User: The target is a PIN domain-containing protein from Actinomycetes.

Target sequence: MILLDSNALLWLVTGGSRLGPMARHALGGPGVPAYFSPVSVVELTIKKMLGKLDLMGPVSDAAGAAGLRELPLNGSQAEGIVSFPSLVRHDPFDRMLLAQARIEGMRLLTSDRVLLSAEPELTIDARA

Starting minibinder: SVEEKAVKIAEKYAKELYKDLKKIKNLDFELELDVAGGRIYIVLYINEKSDEKAKEEAKKVFRKYMKELQKVLDKFLKENGYNFLSLNPTIIVE

Predicted structure:
Amino acid sequence: MILLDSNALLWLVTGGSRLGPMARHALGGPGVPAYFSPVSVVELTIKKMLGKLDLMGPVSDAAGAAGLRELPLNGSQAEGIVSFPSLVRHDPFDRMLLAQARIEGMRLLTSDRVLLSAEPELTIDARA
Amino acid sequence: SVEEKAVKIAEKYAKELYKDLKKIKNLDFELELDVAGGRIYIVLYINEKSDEKAKEEAKKVFRKYMKELQKVLDKFLKENGYNFLSLNPTIIVE
Repeated sequence: MILLDSNALLWLVTGGSRLGPMARHALGGPGVPAYFSPVSVVELTIKKMLGKLDLMGPVSDAAGAAGLRELPLNGSQAEGIVSFPSLVRHDPFDRMLLAQARIEGMRLLTSDRVLLSAEPELTIDARA
Repeated sequence: SVEEKAVKIAEKYAKELYKDLKKIKNLDFELELDVAGGRIYIVLYINEKSDEKAKEEAKKVFRKYMKELQKVLDKFLKENGYNFLSLNPTIIVE
């Protein structure tokens, strides 16, 4: 099971040209569910509000149209950021996504080199 | 096929759009086109470090081309009885 980070989600809902062939293969596998998080919906919606993203319609609608399932956020997942003390100064959206993935037994699809280096068994390179 | 012809129309618009975007001084951008799942994706990536006036001009040029392309594709697809293909334009500043 795969959870997309915010950037990978954006790449997928805009055609996936920036997703690497191994990432596309992992997402395209039959019986491998792919998920998006409300955390990414917030982050991308903020980017829309700032004028840094001009995407038609709600982010969650685009994710659903791409065939992704929503992974709800709960307090246990959010508190799970304590499992990554070396990331304490890293972007909180990415930290929450990584914590969600760990607790739900998923792997996080990301292009973030810091996350890939810090958690190589929990992450999948979105550019590979 | 009708889909292949529609994609070639979009490619023609993207090529002309690219030429006009290159004329904008102090603009760092990429333009990508992809077709998947019954959608034509056209994505303008604008480097955030580009000049502010250049970024605003790029958005205006992109929106103009996408508005015109949308009209052309709607007419072409309707005339050919094909409604399984849609245009999805996006601007990303990063």

Nothing here is measured; all structures and outcomes are computed predictions.

The binder's Y41, on strand 2, rests against target T14 and G15. What is the predicted binding consequence of Y41->V?

Advisor: Decline. Valine keeps the T14 contact but loses G15, probably because it is too short to span both. The starting design remains the reference.

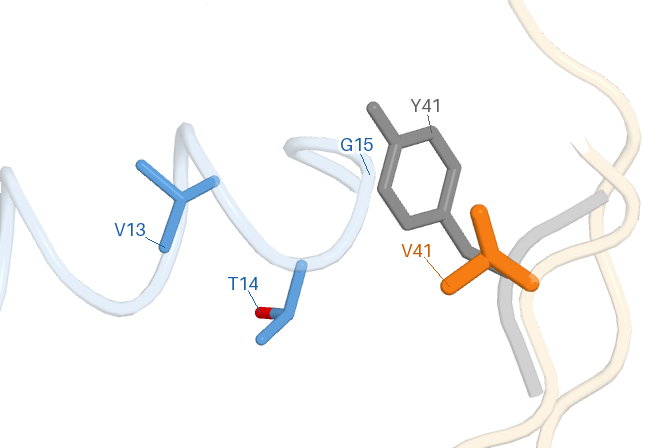
Y41->V beside target V13, T14 and G15, with the old side chain gray, the new one orange and target residues blue. In every panel, a dashed line is a polar contact in that particular model; a bond that most other predictions lack is treated as absent in the text.

User: Binder T90, on strand 3, nestles against target T14 and L55. Were the binder to carry T90->L, how would it fare?

Advisor: Likely far worse than the reference. The binder can no longer be placed reliably on the target, suggesting that the larger leucine does not fit here.

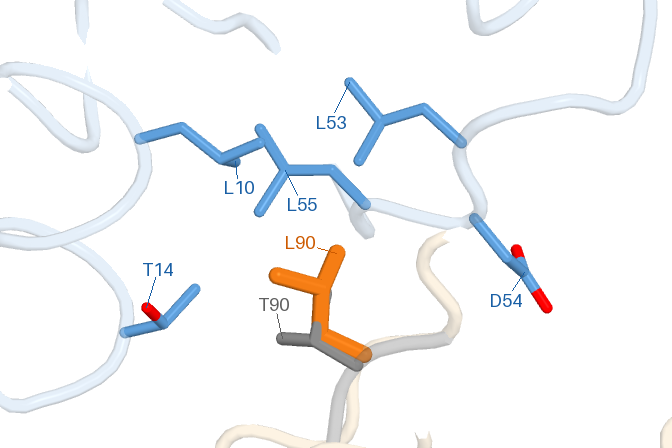
T90->L with target L10, T14 and L53 to L55.

User: Binder Y45, on strand 2, lies against target R18. Does Y45->T gain or lose affinity?

Advisor: Neither; predicted affinity is about the same. Threonine hydrogen-bonds to R18, which may compensate for the lost ring. The reference keeps Y45.

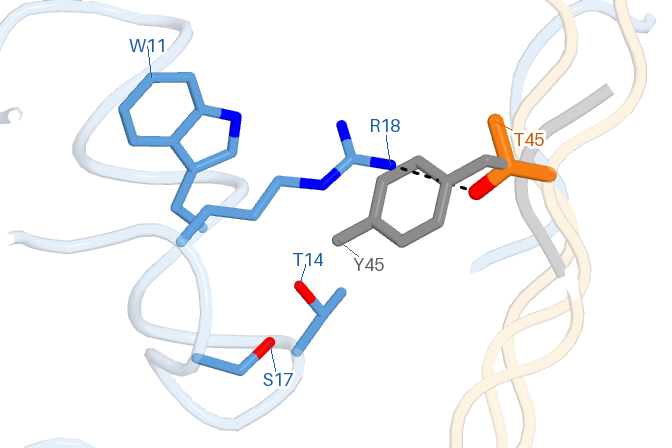
Y45->T with target W11, T14, S17 and R18.

User: Back at the tyrosine covering target T14 and G15, sort Y41->H as stronger binder, weaker binder or no change.

Advisor: Stronger binder, by prediction, and this variant becomes the reference. Histidine retains both contacts, so they alone do not explain the gain. A compact, flat ring may suit the backbone exposed at G15 while keeping the reach valine lacks.

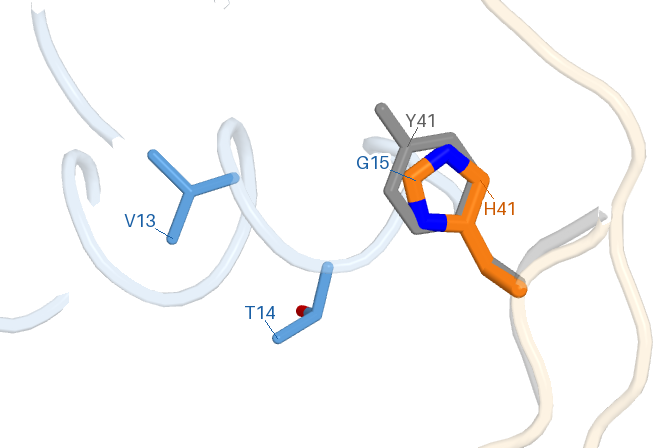
Y41->H with target V13, T14 and G15.

User: Binder I91, on strand 3, touches target D54 and shares a backbone hydrogen bond with it. Would I91->L be a gain or a loss?

Advisor: Neither one, as modelled, so I91 stays. Leucine keeps the backbone bond, which may matter more than the packing it gives up. Elsewhere, binder E32 loses a salt bridge to target R18 without evident cost.

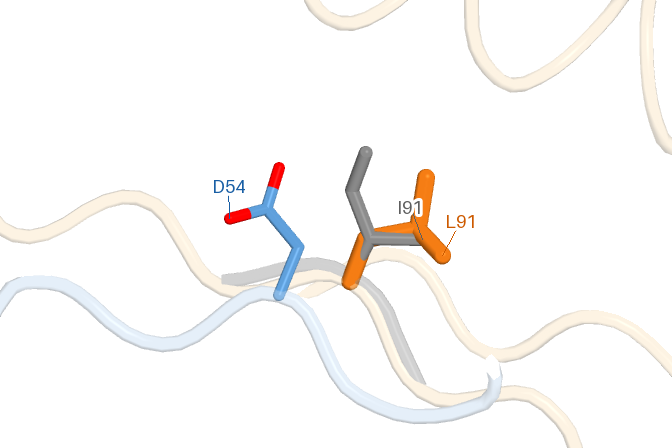
I91->L with target D54.

User: Binder H41 now covers target T14 and G15. Is H41->K predicted to improve on the reference?

Advisor: No, it is a large step backward. Lysine only grazes target L12 through G15. Binder V43 gains contact with T14, and binder E32 trades its R18 salt bridge for a hydrogen bond to the target's S17 backbone. A flexible, charged chain seems a poor substitute for a ring.

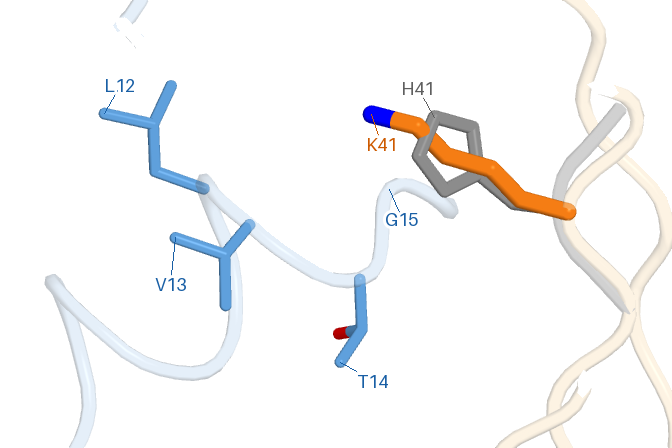
H41->K with target L12, V13, T14 and G15.

User: What is expected from T90->Y, at the threonine contacting target T14 and L55?

Advisor: Decline. The drop is large, and no dependable bound arrangement emerges. The bulky ring probably cannot be accommodated where strand 3 meets the target.

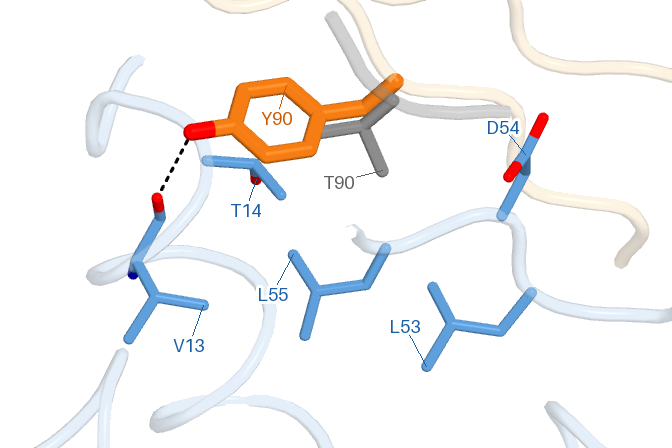
T90->Y with target V13, T14 and L53 to L55.

User: Binder E68, on helix 2, has no lasting target contact. How would a variant carrying E68->D fare?

Advisor: Likely on par with the reference, which keeps E68. Aspartate makes no lasting contact either, so shortening the side chain while preserving its charge presumably matters little.

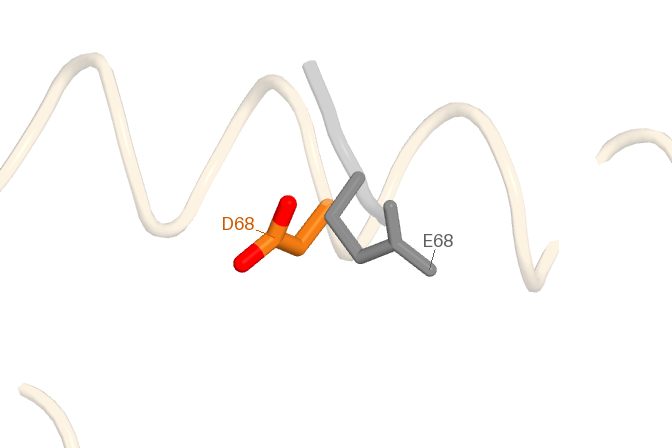
E68->D, with no target residue near enough to draw.

User: Does T90->N, replacing the threonine against target T14 and L55, gain or lose affinity?

Advisor: It loses a great deal of predicted affinity. Asparagine touches T14 but no longer L55. Although similar in size, it lacks threonine's early branch and methyl group, which may provide the fit against that nonpolar leucine.

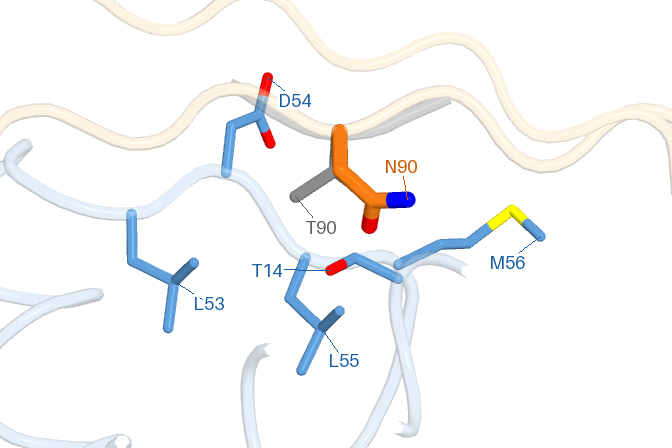
T90->N with target T14 and L53 to M56.

User: Binder I92, on strand 3, leans on target L10. Is I92->V stronger, weaker or unchanged in binding?

Advisor: No change is predicted, and I92 stays. Valine still reaches L10, and binder V43 picks up contact with target T14. A slightly smaller branched hydrophobic residue apparently suffices.

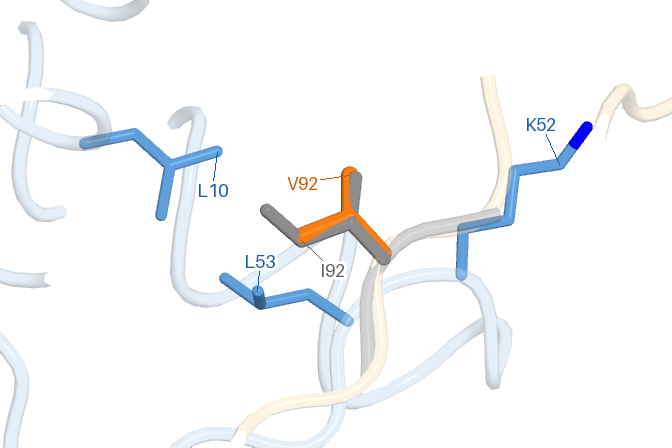
I92->V with target L10, K52 and L53.

User: Would I91->K, at the isoleucine that touches target D54 and pairs with its backbone, be a gain or a loss?

Advisor: A large predicted loss, leaving the binder's placement uncertain. Lysine could in principle attract D54, but the tolerance for leucine suggests that a nonpolar side chain helps hold this strand in position.

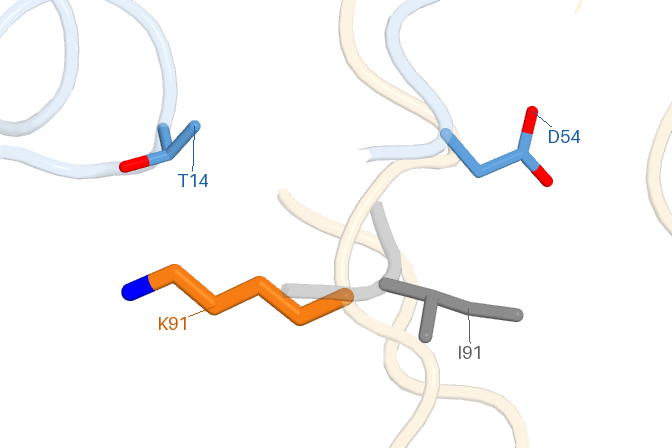
I91->K with target T14 and D54.

User: Binder E30, on strand 1, forms a salt bridge with target R18. Is E30->K predicted to be an improvement?

Advisor: No, roughly equal, so E30 is retained. Lysine puts a positive charge near R18, and binder E32 also loses its bridge to that arginine. The contacts do not explain this tolerance, though water may screen the charges.

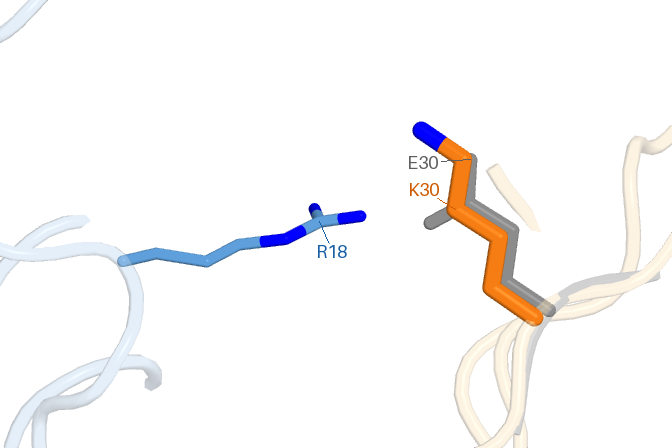
E30->K with target R18.

User: Binder E94, ending strand 3, also makes a salt bridge with target R18. Give a verdict on the predicted effect of E94->S.

Advisor: None. Serine has no persistent target contact, suggesting that this bridge contributes little overall. The reference keeps E94.

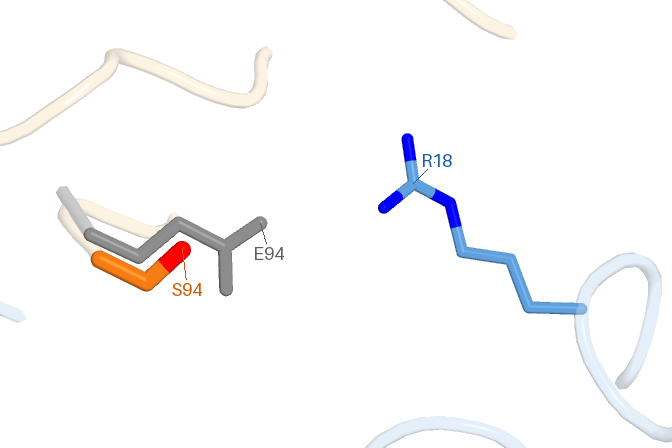
E94->S with target R18.

User: Binder E32, on strand 1, hydrogen-bonds to target S17 and forms a salt bridge with R18. How would the binder fare with E32->V?

Advisor: Likely better than the reference, which this variant now replaces. Valine gives up both polar interactions and merely brushes S17, so contacts do not account for the gain. Its preference for strands may steady the binder's sheet.

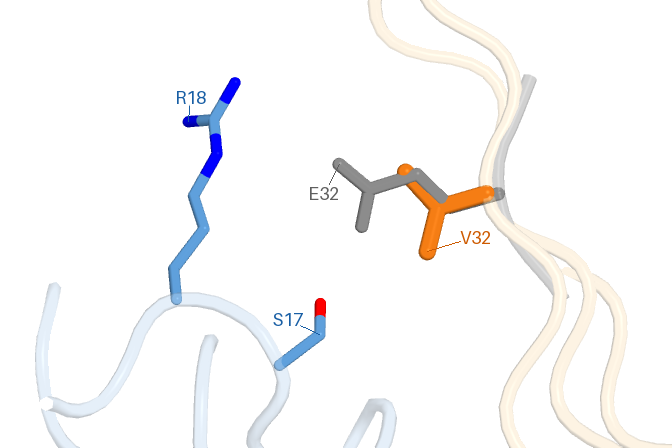
E32->V with target S17 and R18.

User: With binder T90 still against target T14 and L55, does T90->H gain or lose affinity?

Advisor: It is predicted to lose affinity sharply. Histidine keeps both contacts and binder I92 gains one with target L53, but binder N88 loses its hydrogen bond to the target's V13 backbone. Making room for the ring may shift the strand.

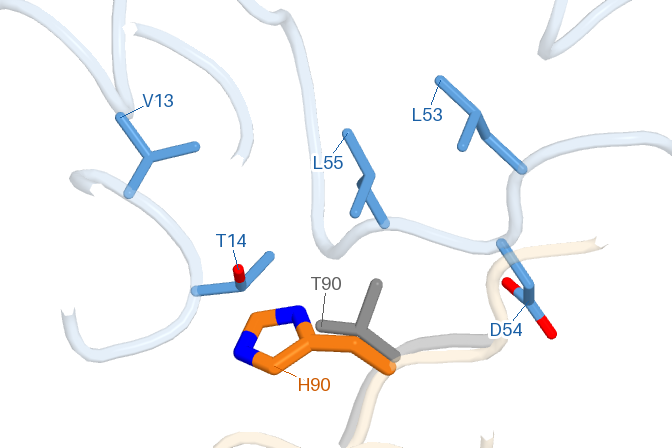
T90->H with target V13, T14 and L53 to L55.

User: Sort E94->M, at the glutamate paired with target R18: stronger binder, weaker binder or no change?

Advisor: Weaker binder, as computed. Methionine only skims R18. Since serine drops the same bridge harmlessly, the cost may come from leaving a long nonpolar side chain with little to rest on.

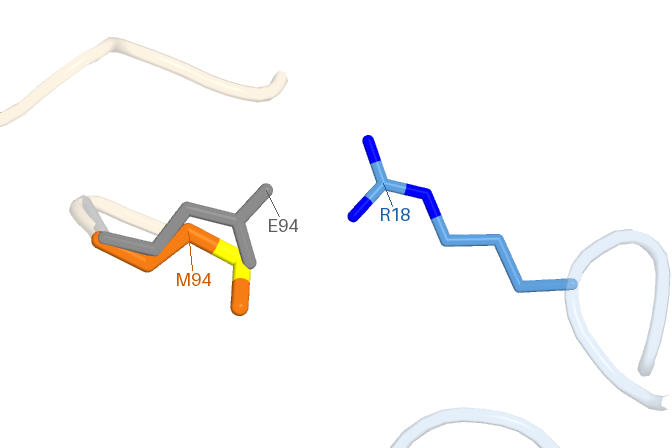
E94->M with target R18.

User: Binder D34, on strand 1, has glancing contacts with target G15, G16, S17 and R24. Would D34->T be a gain or a loss?

Advisor: A predicted gain, making this variant the reference. Threonine settles against G15. Its uncharged, branched side chain probably suits both the binder's strand and a close approach to the target's loop.

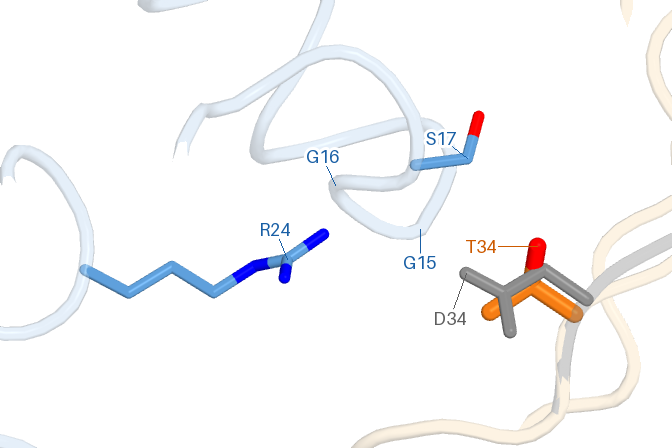
D34->T with target G15, G16, S17 and R24.

User: Binder K5, on helix 1, makes no sustained target contact. Is K5->E predicted to improve on the reference?

Advisor: No, roughly equal, and K5 stays. Glutamate does not engage the target either, so the charge reversal is probably too distant to matter.

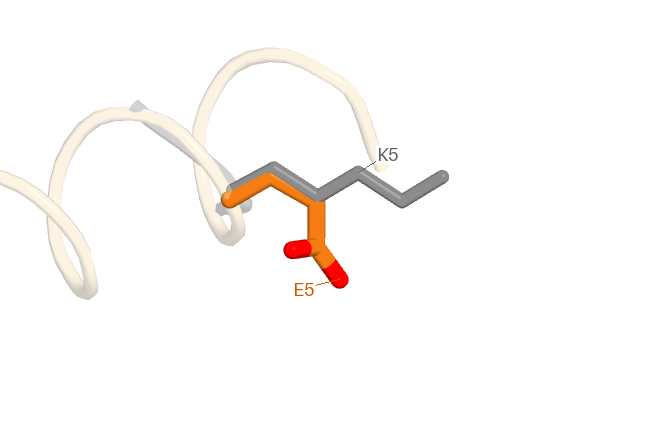
K5->E, with no target residue close enough to show.

User: Which design is best overall, and what does this target want from a binder?

Advisor: The best carries Y41->H, E32->V and D34->T. It is predicted to be far better than the starting design, with a confidently modelled interface.

Final sequence: SVEEKAVKIAEKYAKELYKDLKKIKNLDFELVLTVAGGRIHIVLYINEKSDEKAKEEAKKVFRKYMKELQKVLDKFLKENGYNFLSLNPTIIVE

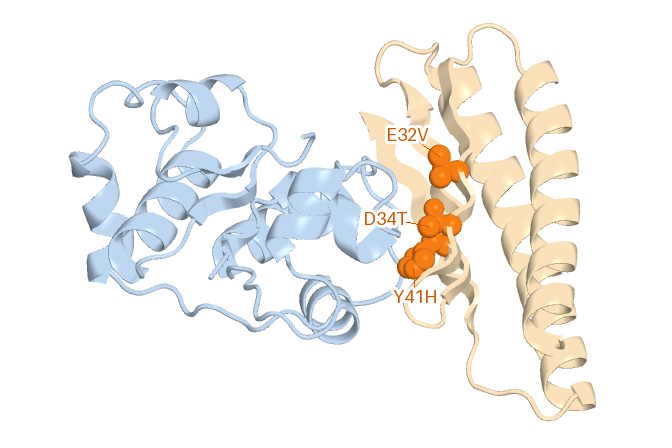
The whole final complex, with the target pale blue, the binder pale orange and side chains that differ from the start as orange spheres.

The predictions favor a binder whose strand 3 pairs with the target's backbone, I91 with D54 and V93 with K52. Position 90 prefers a small, branched threonine against target T14 and L55; leucine, tyrosine, asparagine and histidine all fare far worse. Position 91 accepts isoleucine or leucine but not lysine, and position 92 accepts isoleucine or valine against target L10.

Around target T14 and G15, they favor a ring at binder position 41, histidine over tyrosine, with valine and especially lysine to be avoided. On strand 1, uncharged, branched V32 and T34 outperform acidic residues.

The salt bridges to target R18 appear individually dispensable, though methionine at binder position 94 is disfavored. Binder E48 and R63 also form modelled bridges to target K52 and D54, respectively, but no replacement tests their importance.